Interviewer: The target is a DUF2795 domain-containing protein from Haloferacales: MSERVKLSRVESTFERLDYPVTRDDAAAEFADVTLLLANGEANLGELVSELGSDAFHGPDELFDELQNVLPVEAVGEPGQSDGDA

The starting nanobody is: EVQLVESGGGLVQPGGSLRLSCAASGFTFRHKYMSWVRQAPGKGLEWIGRISGTGKTNYNPSLKSLVTISRDNSKNTLYLQMNSLRAEDTATYYCARHRIIVEGGDLDDLDYWGQGTTVTVSS

This is the structural model for those sequences.
Amino acid sequence: MSERVKLSRVESTFERLDYPVTRDDAAAEFADVTLLLANGEANLGELVSELGSDAFHGPDELFDELQNVLPVEAVGEPGQSDGDA
Amino acid sequence: EVQLVESGGGLVQPGGSLRLSCAASGFTFRHKYMSWVRQAPGKGLEWIGRISGTGKTNYNPSLKSLVTISRDNSKNTLYLQMNSLRAEDTATYYCARHRIIVEGGDLDDLDYWGQGTTVTVSS
Repeated sequence: MSERVKLSRVESTFERLDYPVTRDDAAAEFADVTLLLANGEANLGELVSELGSDAFHGPDELFDELQNVLPVEAVGEPGQSDGDA
Repeated sequence: EVQLVESGGGLVQPGGSLRLSCAASGFTFRHKYMSWVRQAPGKGLEWIGRISGTGKTNYNPSLKSLVTISRDNSKNTLYLQMNSLRAEDTATYYCARHRIIVEGGDLDDLDYWGQGTTVTVSS
């Protein structure tokens, strides 16, 4: 059974890990989680496995790294969507 | 290097069954959505279905009753089970890997393809 998580909720989802956590352990925890993006979906564990850091010290750090690897079309334009319509 | 190698094709009688395999290497197989695609002689590509890294499947509605996709992540192997085969199922069958972001397209998300294995359904 896959769990669905919106990008806007994923930082709170990261709170369920026991920090500090290795990249591999974090990826394994989220192997069954689908991340919902503006342009599609992805396996959250796969995305975490592609991050550069070997370990994470909190959900905020993990979330920041996740956002840095996502393409612009996957994130949307936070706080800008109405102005650019 | 990414490799996808299909096997298990051949001649089968109408009404028969066949299981195709796809051996994957060069990437973390358990993370990737995978698809099967076929191409009958003289026809375009027809997407059969996909399977998530954890085994959740999504099928072409017109083929749903004919096929079952499965995977064994411990063996890095994708499977296609086909039953009640008909002459119109004669085709080359390809396994293919999805990009990390799956946008719901049938063929547009596929970034690596195998060489294919040929299934002939004939009396």

Designer: All structures and binding outcomes here are computational estimates, not measurements.

Interviewer: Numbering each chain sequentially, what do I101H and V102L do together in the binder's CDR3?

Designer: The design is predicted to bind far more weakly. In the parent, Ile101 rests against target Leu37 and Pro71, while Val102 forms a backbone-to-backbone hydrogen bond with target Glu41. The variant has no reliable placement, and neither mutation can be blamed alone.

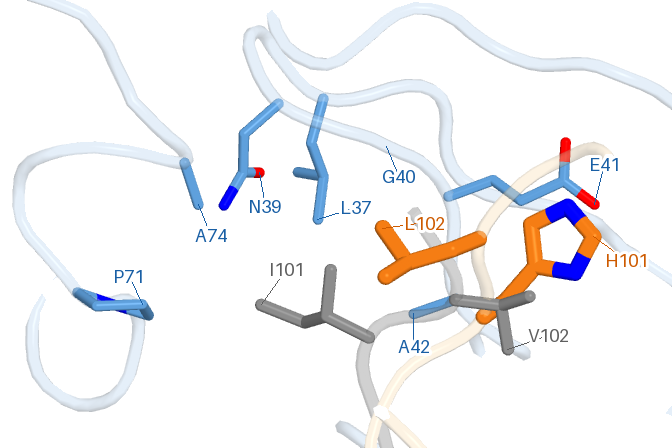
I101H and V102L overlaid on the parent's pose, with old side chains gray, new ones orange, and target residues including Leu37, Glu41 and Pro71 blue. Each close-up shows one of several predicted models, with close polar atoms joined by dashes; the text goes by what most predictions agree on, which may be fewer bonds.

Interviewer: What about V102D alone?

Designer: Predicted binding is much weaker, with no dependable pose. Aspartate could still make the backbone bond, but may bring an unwelcome negative charge beside target Glu41.

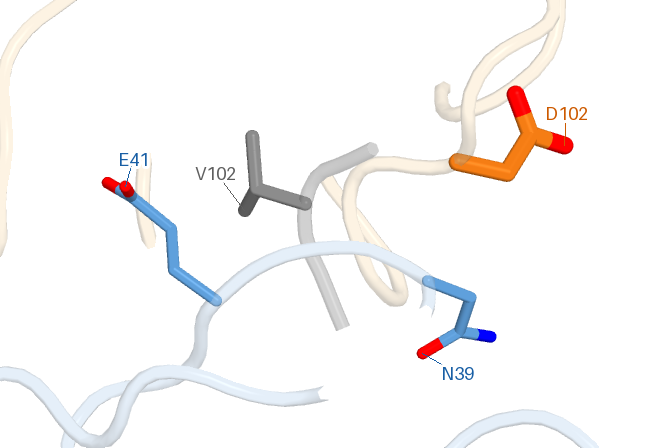
V102D overlaid on the parent's pose, near target Asn39 and Glu41.

Interviewer: And E103D, next along CDR3?

Designer: It is predicted to bind more weakly. Binder Glu103 hydrogen-bonds to target Asn39. Aspartate keeps the charge with less reach, which might cost that bond, though its placement is uncertain.

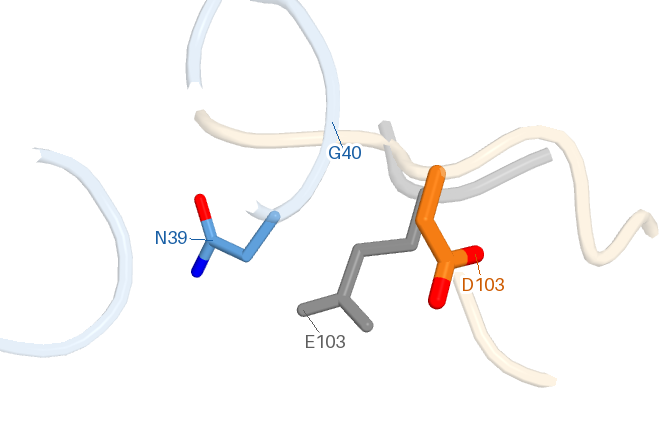
E103D beside target Asn39 and Gly40.

Interviewer: How does K56D in CDR2 fare?

Designer: This design is predicted to bind more tightly and becomes the parent. Lysine only grazes target Ser2, whereas aspartate hydrogen-bonds to it. A short hydrogen-bond acceptor seems to suit this spot near the target's N-terminus.

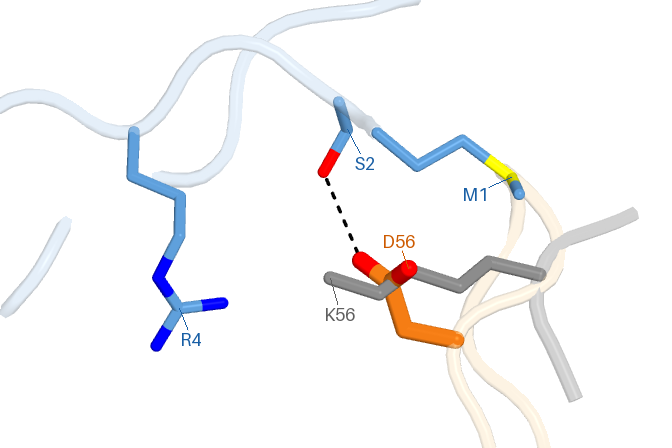
K56D with target Met1, Ser2 and Arg4.

Interviewer: What happens with Y33T in CDR1 plus T54I in CDR2?

Designer: Binding is expected to be far weaker. The parent's Tyr33 hydrogen-bonds to target Glu41 and touches Ala42, while its Thr54 bonds to target Ser2 and touches Asp32. Shortening one side chain and removing the other's hydroxyl could break both bonds, but there is no trustworthy pose to confirm that.

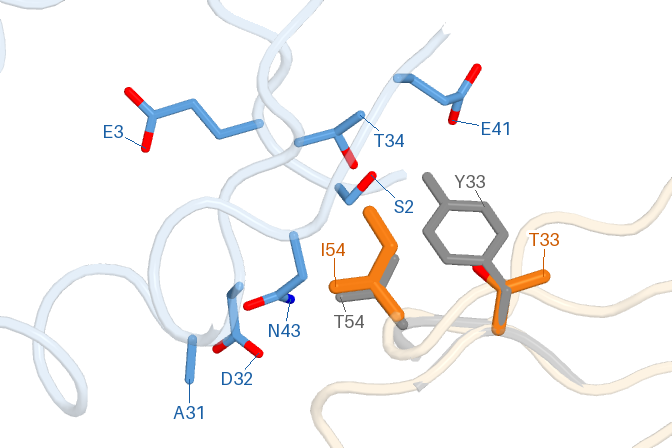
Y33T and T54I overlaid on the parent's pose, near target Ser2, Asp32 and Glu41.

Interviewer: And I100P in CDR3?

Designer: Predicted binding is about the same, so the parent stays. Isoleucine contacts Glu46 and Leu47 on a target helix, and proline keeps only Glu46. Elsewhere, binder His31 gains contact with target Gly45 and binder Thr54 loses its bond to target Ser2, changes that may roughly cancel.

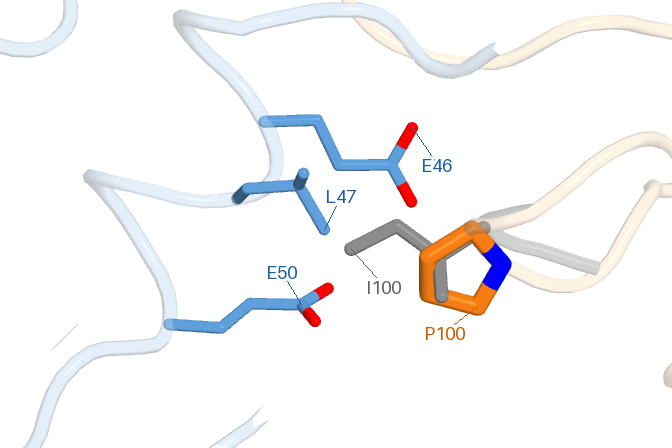
I100P beside target Glu46, Leu47 and Glu50.

Interviewer: What about I100M with E103T?

Designer: The pair is predicted to bind more tightly, and both mutations carry forward. Methionine keeps isoleucine's contacts and also reaches target Glu50. Threonine gives up the bond to target Asn39, only brushing it and Gly40, but removes a negative charge near target Glu73. Either added packing or reduced repulsion could be responsible.

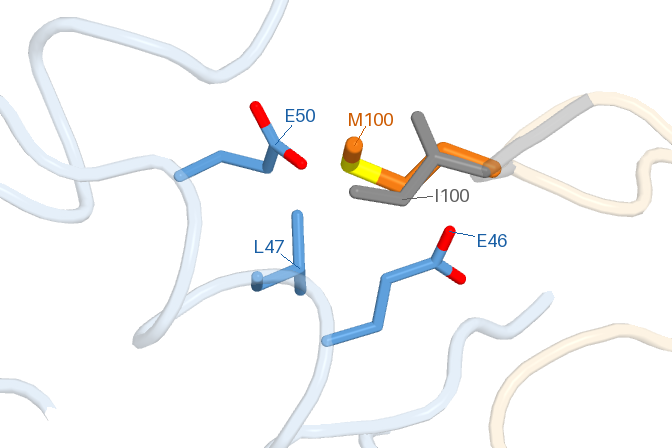
I100M beside target Glu46, Leu47 and Glu50.

Interviewer: How does V102K compare with that parent?

Designer: It is predicted to bind far more weakly, and cannot be placed with confidence. Opposite charges both fare poorly here, so repulsion from target Glu41 cannot be the whole story. Compact, branched valine may instead support the loop shape that presents its backbone to Glu41.

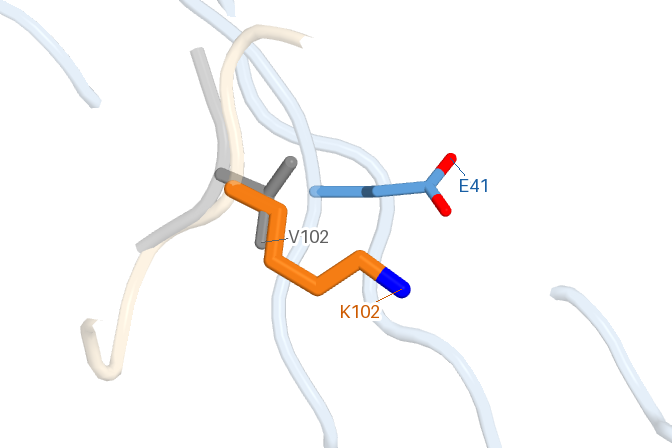
V102K next to target Glu41.

Interviewer: What does H31Y do in CDR1?

Designer: Tighter binding is predicted, making this the new parent. Histidine contacts target Gly45 and Glu46; tyrosine keeps those and adds Ala31, Asn43 and Ser49. The larger ring probably lies well against the helix, where glycine's lack of a side chain leaves room.

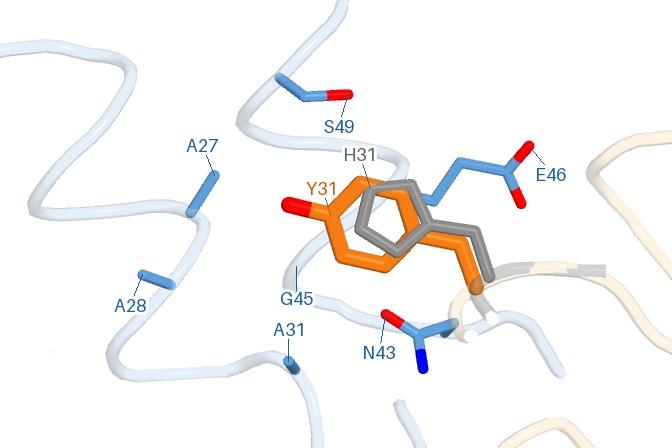
H31Y with target Ala31, Asn43, Gly45, Glu46 and Ser49.

Interviewer: And I101K in CDR3?

Designer: That design is predicted to bind much more weakly. Lysine gains a hydrogen bond to target Asn39 and a salt bridge to Glu73, but abandons Leu37 and Pro71. Polar contacts compete with water, and these apparently cannot repay the lost hydrophobic packing.

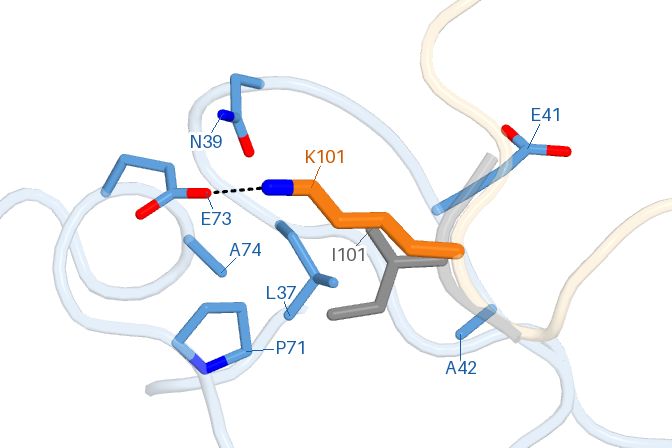
I101K with target Leu37, Asn39, Pro71 and Glu73.

Interviewer: What if Y31F and Y33F come together?

Designer: Predicted binding weakens. Both rings stay against the target, but Phe31 loses target Ser49, and Phe33 loses the hydrogen bond to target Glu41 while touching Glu41 and Ala42. This pair alone cannot show which hydroxyl matters.

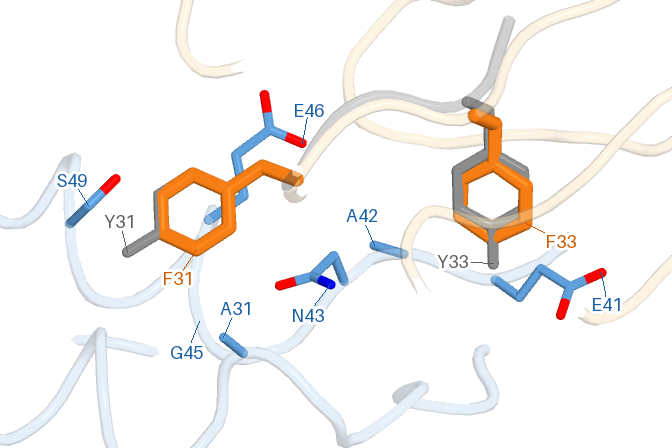
Y31F and Y33F near target Glu41, Ala42, Gly45 and Ser49.

Interviewer: And Y31P with K32F?

Designer: Together they are predicted to bind far more weakly, with no credible pose. They remove the broad ring of binder Tyr31 and the salt bridge from binder Lys32 to target Glu46. Proline may also distort CDR1, but these effects cannot be separated.

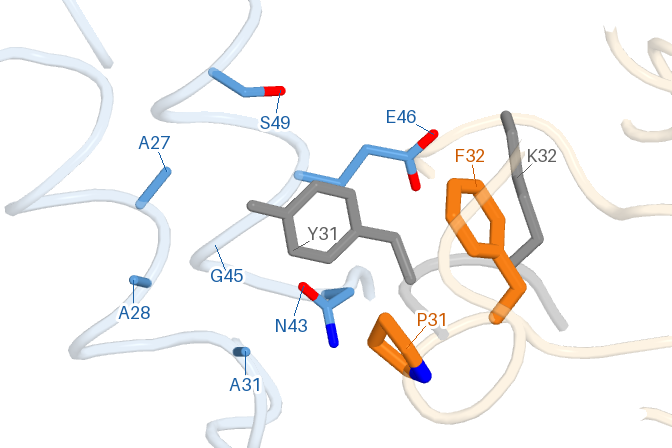
Y31P and K32F near target Asn43, Gly45 and Glu46.

Interviewer: How about Y31L?

Designer: Much weaker binding is predicted. Of tyrosine's partners, leucine retains only target Ala31 and Glu46, and binder Thr54 also loses its bond to target Ser2. A branched hydrophobic group seems a poor substitute for a flat ring.

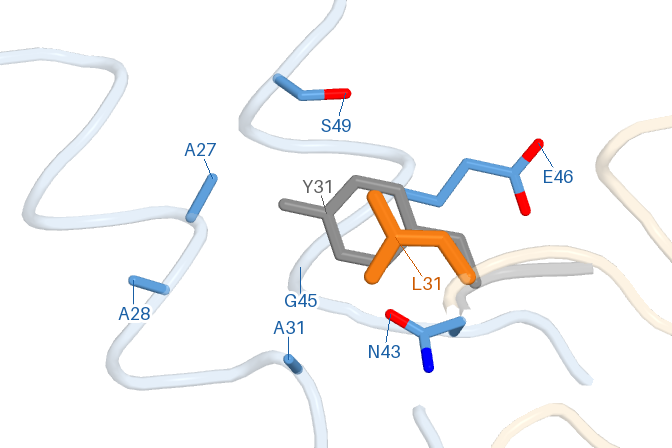
Y31L with target Ala31, Gly45 and Glu46.

Interviewer: What does T54Y do in CDR2?

Designer: It is predicted to bind more weakly. Tyrosine still touches target Ser2 and Asp32, but its hydrogen bond goes to Thr34 instead of Ser2. Binder Tyr31 also loses contact with target Asn43, suggesting that the added bulk shifts the fit nearby.

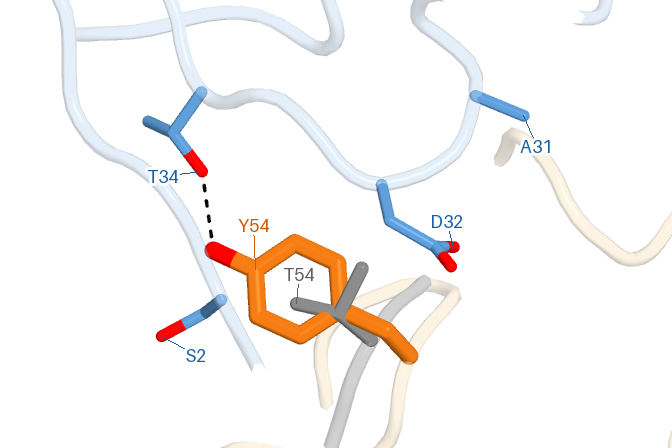
T54Y among target Ser2, Ala31, Asp32 and Thr34.

Interviewer: And K32H combined with D56Y?

Designer: The prediction is far weaker binding, without a settled pose. Histidine, being mostly neutral, is unlikely to keep lysine's salt bridge to target Glu46, and bulky tyrosine may not keep aspartate's bond to target Ser2. Either or both could explain the drop.

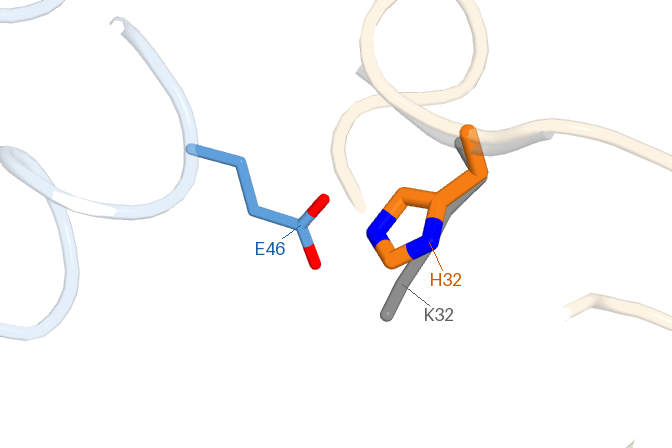
K32H beside target Glu46.

Interviewer: What about Y31F by itself?

Designer: Predicted binding is essentially unchanged, and the parent keeps tyrosine. Phenylalanine loses target Asn43 but still covers Ala31, Gly45, Glu46 and Ser49. The ring therefore appears to matter more than its hydroxyl.

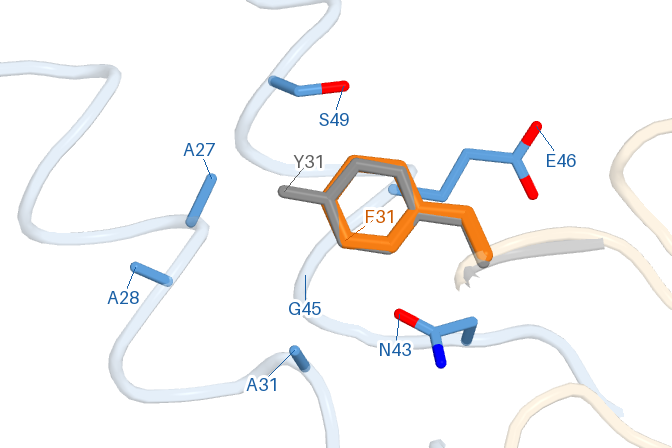
Y31F with target Ala31, Gly45, Glu46 and Ser49.

Interviewer: And Y31S?

Designer: This one is predicted to bind far more weakly. Serine only skims target Asn43 and Glu46, leaving most of tyrosine's patch uncovered. That also fits a preference for a large aromatic surface.

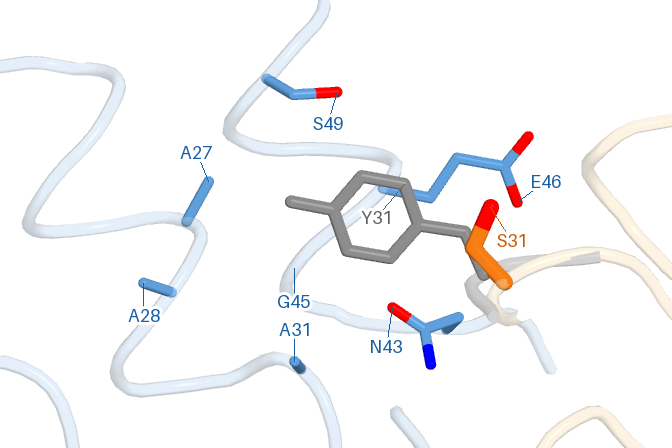
Y31S near target Asn43, Gly45 and Glu46.

Interviewer: How does Y33F fare alone?

Designer: Weaker binding is predicted. The ring still meets target Glu41 and adds Ala42, but cannot hydrogen-bond to Glu41. Since Y31F alone is neutral, this missing hydroxyl probably explains the loss in the double phenylalanine design.

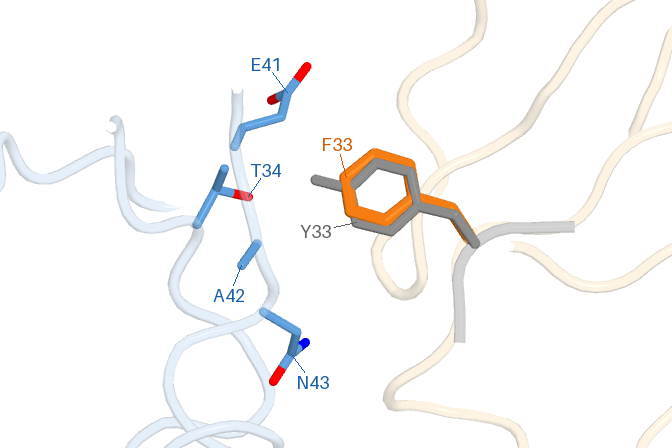
Y33F with target Thr34, Glu41, Ala42 and Asn43.

Interviewer: What about V102N in CDR3?

Designer: The design is predicted to bind more weakly. Its backbone bond to target Glu41 survives, so the contacts do not explain the result. Valine's preference for an extended backbone remains a possible reason.

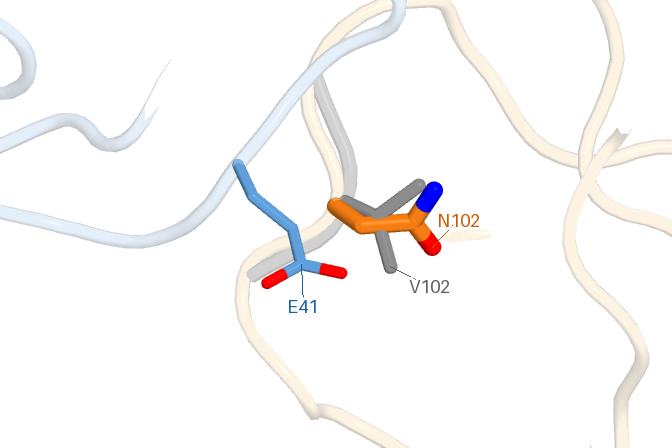
V102N next to target Glu41.

Interviewer: Which design ranks highest overall?

Designer: The one carrying H31Y, K56D, I100M and E103T. It is predicted to bind far more tightly than the start, with moderate confidence in the modelled interface.

Its sequence is: EVQLVESGGGLVQPGGSLRLSCAASGFTFRYKYMSWVRQAPGKGLEWIGRISGTGDTNYNPSLKSLVTISRDNSKNTLYLQMNSLRAEDTATYYCARHRMIVTGGDLDDLDYWGQGTTVTVSS

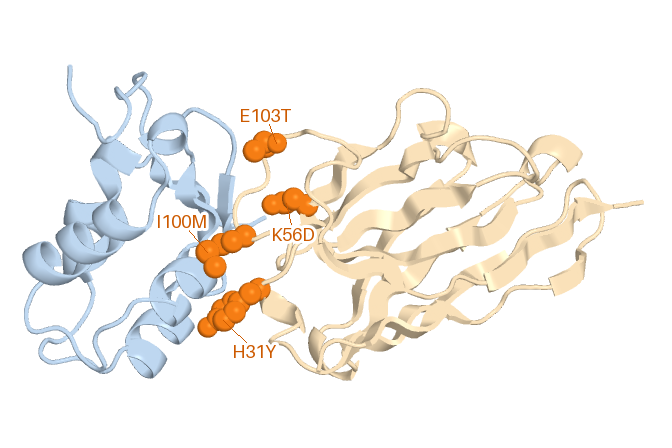
The whole complex, with the target pale blue, the binder pale orange and side chains that differ from the start as orange spheres.

Interviewer: So what does this target want from a binder?

Designer: In CDR1, the predictions favor tyrosine or phenylalanine at 31 against the target helix around Gly45, and tyrosine at 33 to hydrogen-bond with target Glu41. Binder Lys32 supplies a salt bridge to target Glu46, though its contribution is never isolated. In CDR2, they favor short polar side chains, Thr54 and Asp56, both bonding to target Ser2.

In CDR3, they favor hydrophobic Ile101 against target Leu37 and Pro71, and valine at 102, whose backbone pairs with target Glu41. Binder Met100 and Thr103 are favored as a pair, combining longer reach along the helix with less negative charge near target Glu73.

They argue against small or aliphatic residues at binder position 31, losing the hydroxyl at 33, a bulky ring at 54, lysine at 101, and charged residues or asparagine at 102. A new polar contact need not improve predicted binding when it costs existing packing.